Target: AraC effector-binding domain-containing protein from Paracoccaceae.

Target sequence: MGYEISVRELGAVRLAGVLHRGDYRKLGSSFERLRDLLAPGDWAQVRRAAAVGHDNPRHIAEADLRAHACVLVTEAFALRPPFEEIRYPAGRYAVMLLRGPCDQLPETGRRFIEDWLAVSGEAAAGPAPYEVYLNDPRDTPPAELLTEVRLPLV

Starting binder sequence: MEITREEAERILEERFEEFVREYLELKRRRGEEEDEEDAKEFARGLFPMFGSPPIDVVERILRRRR

Predicted complex (target, then binder):
């Protein structure tokens, strides 16, 4: 598994997602729910699948873990229940590129970037990192999947 | 190349099954826990979240196979 971390200036991001409670390994079921909620017309406003893990599994019991299975959307996306909006501001981010499948997304990404943060000299801005899935598994081998973890910095 | 919607759907279904097999094989080679239902859930959840039209995806699949 290869990875690379850099500090980059990123634009603002708008996520629309559905709440997932419990084991992060089951996040795929919440992506299925998200897909079923997207109307055919919504897809014009959808860019990438994304996820936010709100709780650190090292400190929070599995049954209490919260995440969102998300899509990155344009400003034109018609937000409505049960979609929840999560916004990330433009600014500095620690950005980690992961190659290969991760069974416990977003937990795996959080762990790597938080470990890097501890020795980096940077400070987290507060919001949990979000993850974006960069290539299409329909035409990409699992070993070549790319995921980017983005952590807001001060 | 011209392919029908039905042919594109079949190719995508074959790709889904291929992806699951590749995923489980990768986990086996790494000595990691294997669970076919987790692999299917991962793929099923993420495959439709990408916005490329089915025909464009199918063309990429066919190009990669050749």
């Amino acid at each position: 598994m290869g990875y690379e971390i850099s500090v980059r200036e990123l634009g603002a991001v708008r996520l629309a997602g559905v709440l997932h409670r419990g084991d992060y390994r089951k996040l795929g079921s919440s992506f299925e729910r998200l897909r079923d909620l997207l109307a055919p017309g919504d897809w014009a406003q959808v860019r990438r699948a994304a996820a936010v893990g709100h709780d650190n599994p090292r400190h929070i019991a599995e049954a209490d873990l919260r995440a969102h299975a998300c899509v990155l959307v344009t400003e034109a996306f018609a937000l409505r229940p049960p979609f929840e909006e999560i916004r990330y501001p433009a600014g500095r981010y620690a950005v980690m590129l992961l190659r290969g499948p991760c069974d416990q997304l977003p937990e795996t990404g959080r762990r790597f970037i938080e470990d890097w943060l501890a020795v980096s000299g940077e400070a987290a801005a507060g919001p949990a990192p979000y993850e974006v899935y960069l290539n299409d598994p329909r035409d990409t081998p699992p070993a070549e999947l790319l995921t980017e973890v983005r952590l807001p910095l001060v | 190349m011209e392919i029908t919607r039905e042919e594109a759907e079949r190719i995508l279904e074959e790709r889904f099954e291929e992806f699951v097999r590749e995923y489980l094989e990768l986990k086996r080679r790494r000595g990691e826990e294997e669970d076919e239902e987790d692999a299917k859930e991962f793929a099923r959840g993420l495959f439709p979240m990408f916005g490329s039209p089915p025909i464009d995806v199918v063309e990429r699949i066919l190009r990669r196979r050749r």

All structures and effects on binding described here are computed, not measured.

## Design 1: F19L

F19, in the binder's first helix, rests against target P137, P142 and L145. Mutating it to leucine sharply decreases predicted affinity, so the starting design remains the baseline. The variant has no reliably modelled binding mode. Leucine probably cannot cover this proline-rich patch as a flat aromatic ring does.

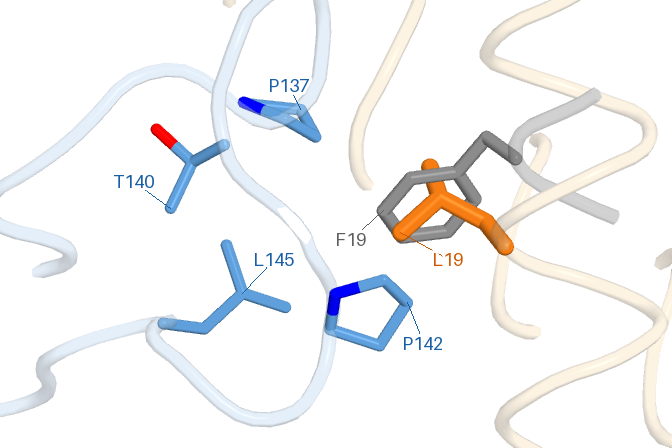
F19L beside target P137, T140, P142 and L145, with the old side chain in gray, the new one in orange and target residues in blue. In every panel, a dashed line is a polar contact in that particular model; some don't hold up in repeat predictions, and the text doesn't count them.

## Design 2: G45L

G45L adds a side chain in helix 2, where glycine only grazes target G28, F31 and E32. The design underperforms the baseline in silico, and its placement on the target is uncertain. The helix may pass too close to leave room for leucine.

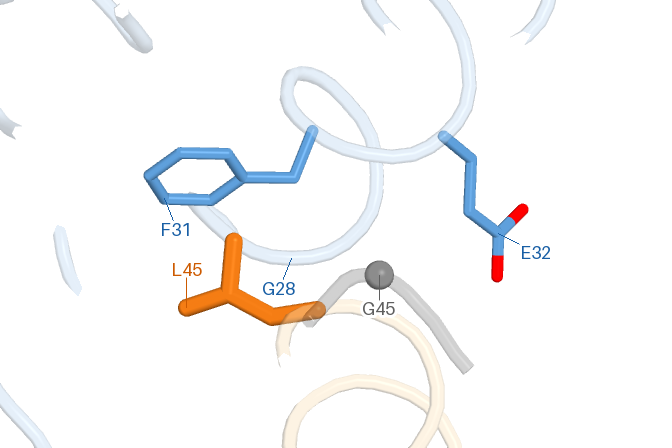
G45L overlaid on the baseline pose, near target G28, F31 and E32.

## Design 3: F42Y+L46D

Both mutations fall in helix 2, where F42 contacts target L145 and L46 lies against target F31 and Y133. Together they are expected to hurt badly, and no dependable complex emerges. Burying a hydroxyl or a carboxylate against these largely nonpolar residues could be costly, but the effects cannot be separated.

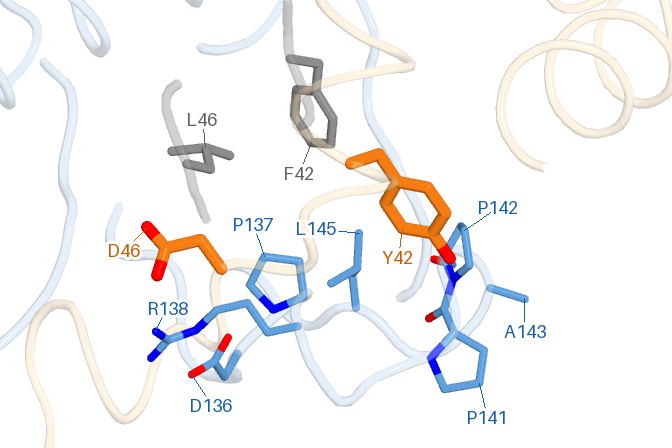
F42Y+L46D overlaid on the baseline pose, with target P137, R138, P142 and L145.

## Design 4: L46K

L46K changes only the leucine that meets target F31 and Y133. Predicted affinity decreases steeply, and the binder finds no well-defined position. A charge may be hard to accommodate here, which would also fit design 3.

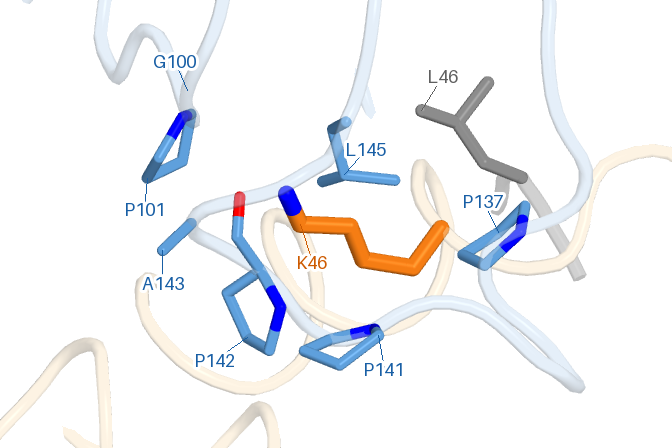
L46K superimposed on the baseline pose, with target P101, P137, P142 and L145.

## Design 5: F19V

F19V puts a small, branched side chain in place of the ring on target P137, P142 and L145. It is expected to hurt, and its contacts cannot be assigned with confidence. Loss of the ring is again the likely cause, though it is unclear why valine costs less than leucine.

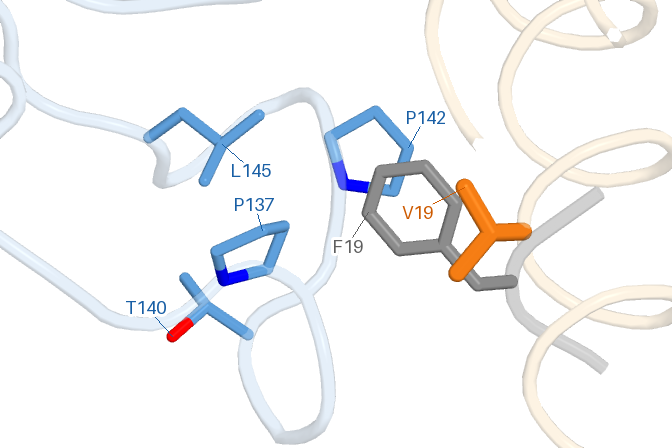
F19V beside target P137, T140, P142 and L145.

## Design 6: L12R+R44Y

This design mutates L12 in helix 1, which has no consistent target contact, and R44 in helix 2, which leans on target E32 and forms a salt bridge with it. The pair underperforms by a wide margin in silico, with no trustworthy bound structure. Arginine might disturb the binder's fold, or tyrosine might fit poorly beside target E32; neither is tested alone.

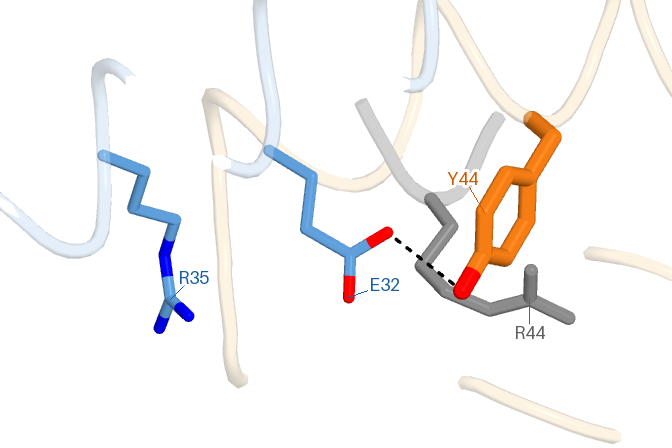
R44Y beside target E32 and R35.

## Design 7: M49K

M49K places a lysine in the loop after helix 2, where methionine touches target L34, R35, W43 and A49. Predicted affinity increases, and this design becomes the baseline.

K49 lies against target F31, A49 and Y133. Binder F42 gains contact with target P101 and D103, and binder L46 with target P137. The salt bridges from binder D38 to target K26 and from binder R44 to target E32 disappear. Lysine's long chain and positive tip plausibly suit the aromatic rings, although the wider rearrangement may also contribute.

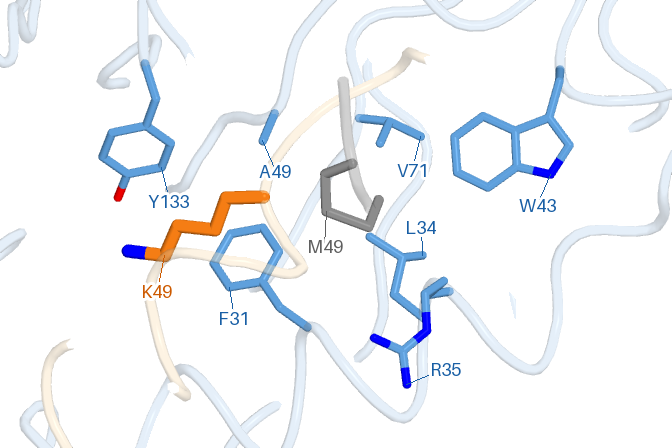
M49K among target F31, L34, R35, W43, A49 and Y133.

## Design 8: L12P

L12P alters a helix 1 residue that now just brushes target R138. The result is a large decrease in predicted affinity, without a settled binding mode. Proline lacks the backbone NH that a helix needs, so the damage is probably to the binder's own structure.

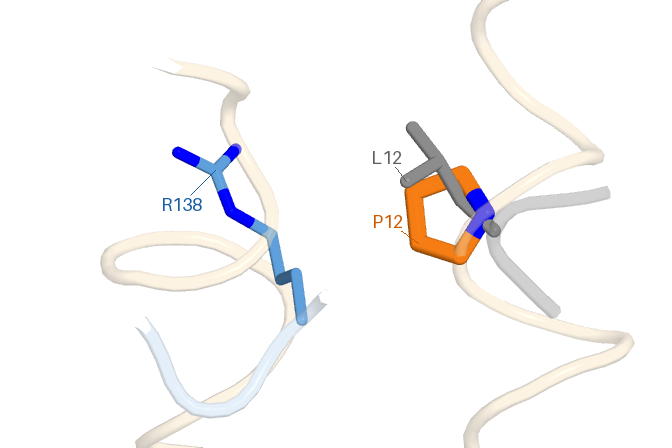
L12P overlaid on the baseline pose, near target R138.

## Design 9: F42L

F42L removes the helix 2 ring that covers target P101, C102 and D103. It is expected to hurt considerably, and the variant cannot be placed reliably. Leucine may lack the reach and flat surface to span this target loop.

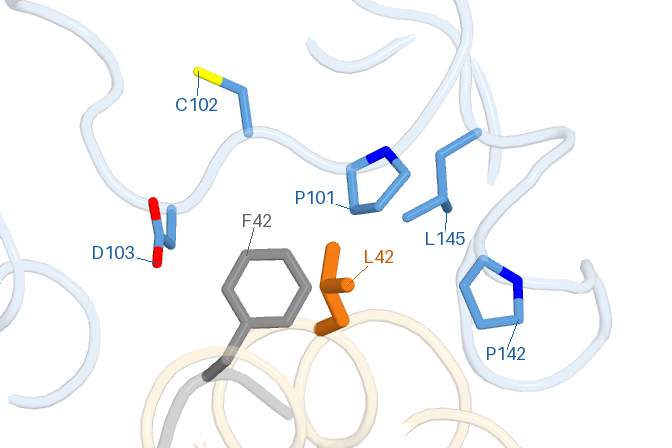
F42L superimposed on the baseline pose, with target P101, C102 and D103.

## Design 10: R60L

In helix 3, R60 forms salt bridges with target D136 and D139. With leucine there, the design greatly underperforms in silico and has no convincing bound arrangement. A likely reason is that these acidic residues lose a positive partner.

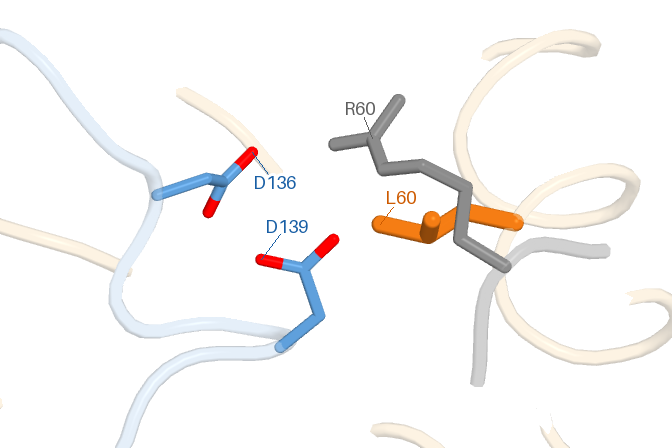
R60L overlaid on the baseline pose, beside target D136 and D139.

## Design 11: G51E+V57L

These mutations enlarge loop residue G51, which skims target W43, and helix 3 residue V57, which sits against target R138. Predicted affinity falls sharply, leaving the contacts uncertain. The loop may need glycine's flexibility, or leucine may crowd target R138, and this pair cannot tell the two apart.

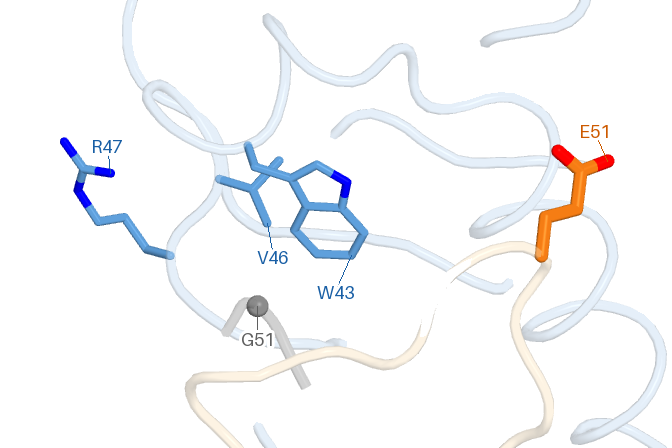
G51E overlaid on the baseline pose, near target W43, V46 and R47.

## Design 12: F50P

F50P replaces the loop residue that contacts target N135 and D136. It is expected to hurt severely, and no credible complex is obtained. Proline restricts the backbone and removes its NH, which may keep the loop from taking its bound shape.

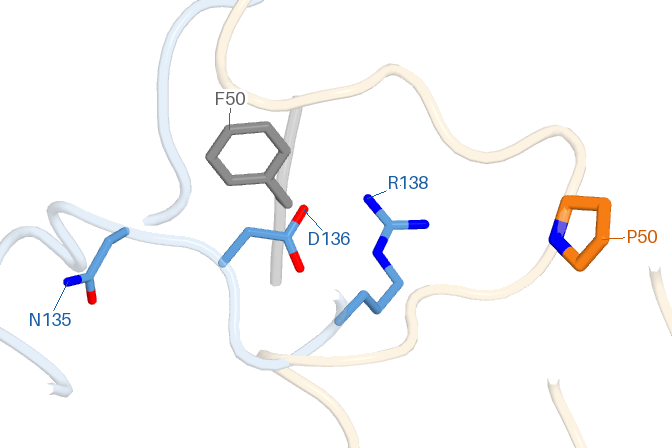
F50P superimposed on the baseline pose, with target N135, D136 and R138.

## Design 13: K49R

K49R keeps the positive charge at the loop position facing target F31, A49 and Y133. Predicted affinity is essentially unchanged, so the baseline retains lysine. Arginine still meets both rings and adds a hydrogen bond to target Y133, but loses target A49. Either long, positive side chain appears to suit this site.

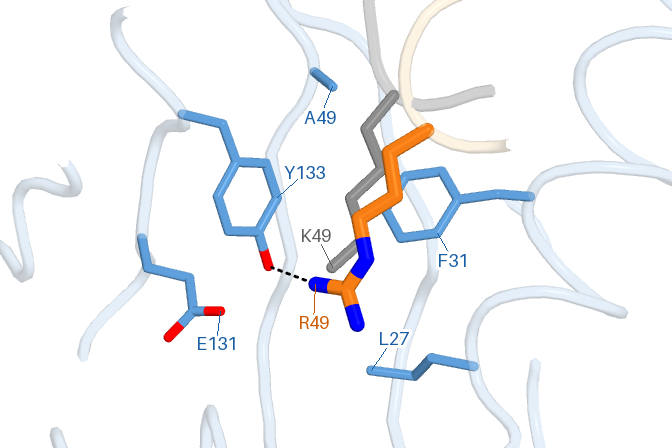
K49R among target F31, A49, E131 and Y133.

## Design 14: L46Q+P48A

Near the end of helix 2, this design mutates L46, now touching target P137, and P48, which touches target F31 and E32. It outperforms the baseline in silico, and both mutations are carried forward.

Q46 and A48 keep the same partners. Binder Y23 gains a hydrogen bond to target D103 and binder R44 regains contact with target E32, while binder F42 loses target C102. Alanine may make the helix end more regular, and neutral glutamine may be tolerated where charges were not on the starting baseline. Neither mutation can be credited alone.

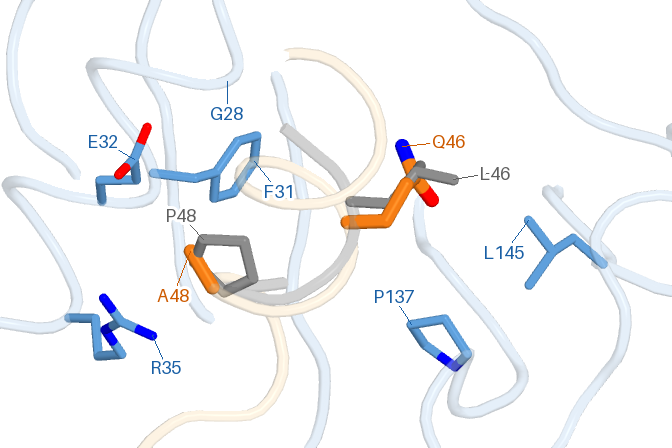
L46Q+P48A with target F31, E32, R35 and P137.

## Design 15: F50M

F50M puts a flexible side chain in the loop, where F50 lies along target N135, D136 and P137 and hydrogen-bonds through its backbone to target R138. Predicted affinity increases greatly, making this the new baseline.

M50 contacts target R35, W43 and R138. Binder P53 also settles against target W43, while target D139 gains a contact with binder V57 and a salt bridge with binder R64. Losses include binder R15's hydrogen bond to target P137 and binder K27's salt bridge with target D103. Methionine seems to let the loop reclaim the surface around target W43 that M49 occupied at the start.

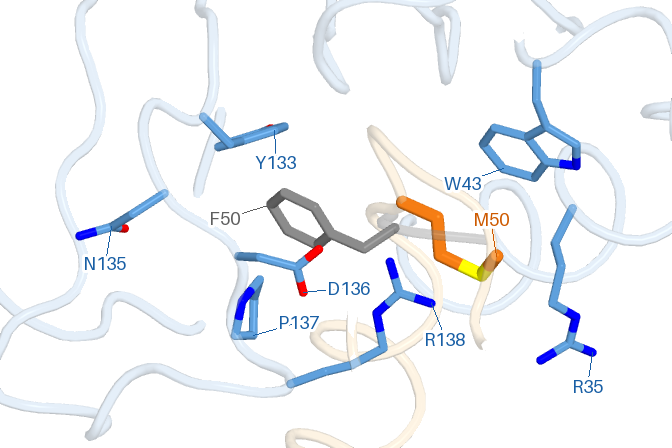
F50M among target R35, W43, N135, D136, P137 and R138.

## Design 16: F19L+F47L

Leucine replaces both F19, on target P137, P142 and L145, and helix 2 residue F47, on target P137 and R138. In silico, the design falls far short of the baseline. L19 keeps only target P142 and L47 only target R138, and binder Y23 loses target P101 and P142. New contacts, including binder K49 with target P137, apparently cannot replace the aromatic packing. F19L is costly alone in design 1, so the share due to F47L is unknown.

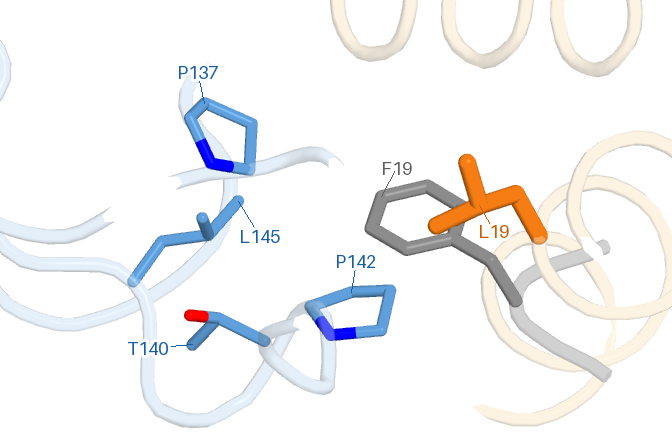
F19L from the double mutant, beside target P137, T140, P142 and L145.

## Design 17: F19M

F19M offers target P137, P142 and L145 a flexible nonpolar chain in place of the ring. Predicted affinity decreases. M19 reaches only target P142, and binder F47 slips off target P137, although binder K27 recovers its salt bridge with target D103. As with leucine and valine, hydrophobicity without the ring's shape seems insufficient.

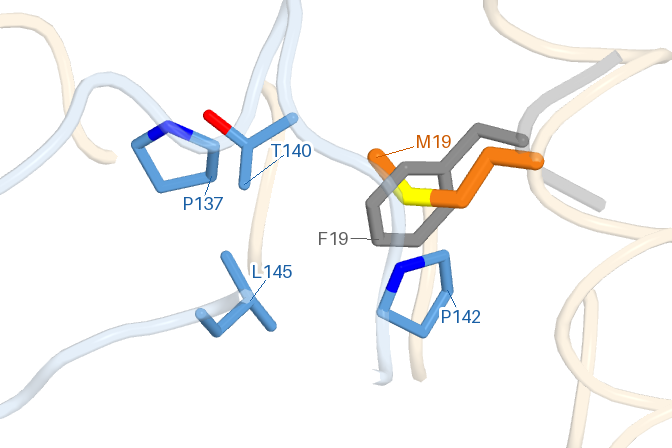
F19M beside target P137, T140, P142 and L145.

## Design 18: R15L

R15L removes the helix 1 arginine that hydrogen-bonds to the backbone of target R138 and T140. The design performs about as well as the baseline in silico and is not carried forward. L15 makes only glancing contact with target R138, suggesting that the hydrogen bonds are dispensable or that leucine offsets their loss.

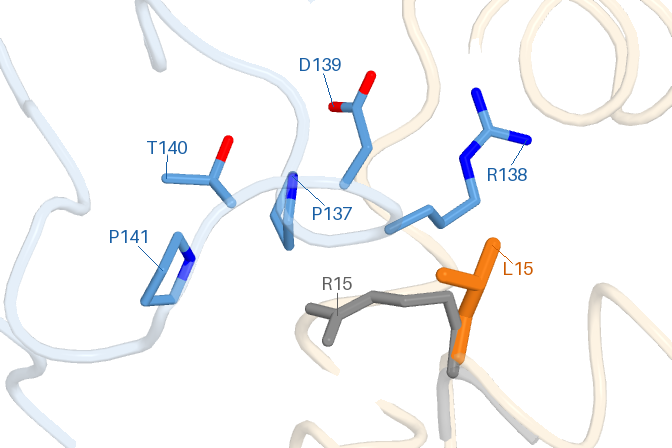
R15L beside the target loop from P137 to P141.

## Design 19: R15T

R15T swaps the same arginine, bonded to the backbone of target R138 and T140, for a short polar residue. This mutation is expected to hurt greatly. T15 touches target R138, and helix 1 contacts shift: binder L12 and E18 gain target R138 and P142 respectively, while binder E22 loses target P141 and binder Y23 loses target P101 and P142. Since leucine is tolerated, lost hydrogen bonds alone do not explain the result. Threonine, which is β-branched and less suited to helices, may unsettle helix 1.

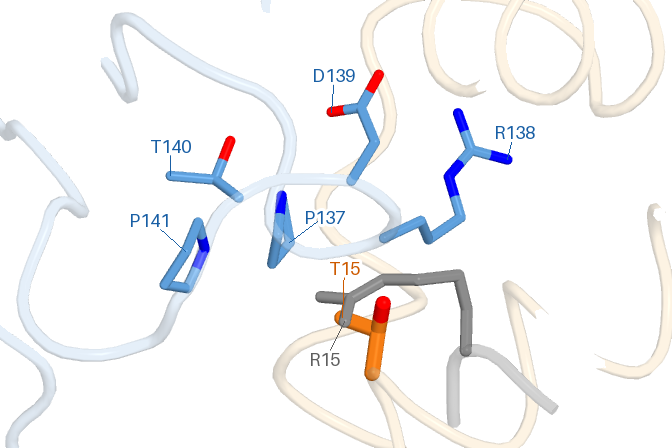
R15T beside the target loop from P137 to P141.

## Final design

The best design is design 15, which carries L46Q+P48A+M49K+F50M. It far outperforms the starting binder in silico, and its interface is modelled with confidence.

Final sequence: MEITREEAERILEERFEEFVREYLELKRRRGEEEDEEDAKEFARGQFAKMGSPPIDVVERILRRRR

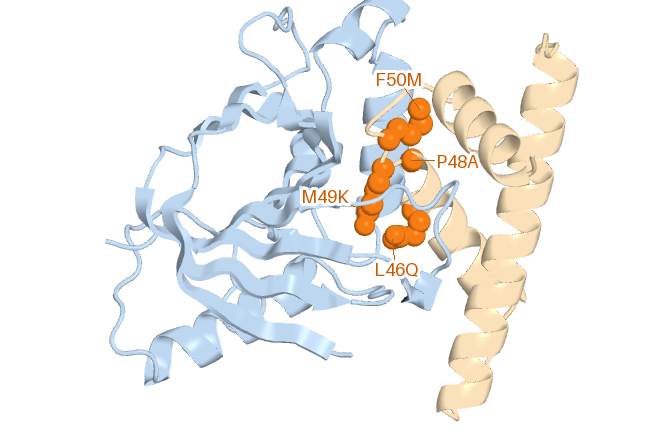
The final complex, with the target in pale blue, the binder in pale orange and the side chains of L46Q+P48A+M49K+F50M as orange spheres.

## What this target wants from a binder

The predictions favor aromatic rings against the target's proline-bearing loops. Binder F19 covers target P137, P142 and L145, and binder F42 covers target P101 to D103. Every nonaromatic replacement tried at these positions lowers predicted affinity. Binder Y23 and F47 extend this packing, though neither is tested alone.

Positive charge is favored at binder position 60, opposite target D136 and D139, and at position 49, where lysine or arginine meets target F31 and Y133. Position 50 does best with a flexible methionine reaching target R35 and W43. Neutral Q46 and small A48 are favored as a pair, and position 15 accepts helix-friendly arginine or leucine.

The predictions argue against proline at binder positions 12 and 50, threonine at 15, bulk at 45 and, at least in the starting context, charge at 46.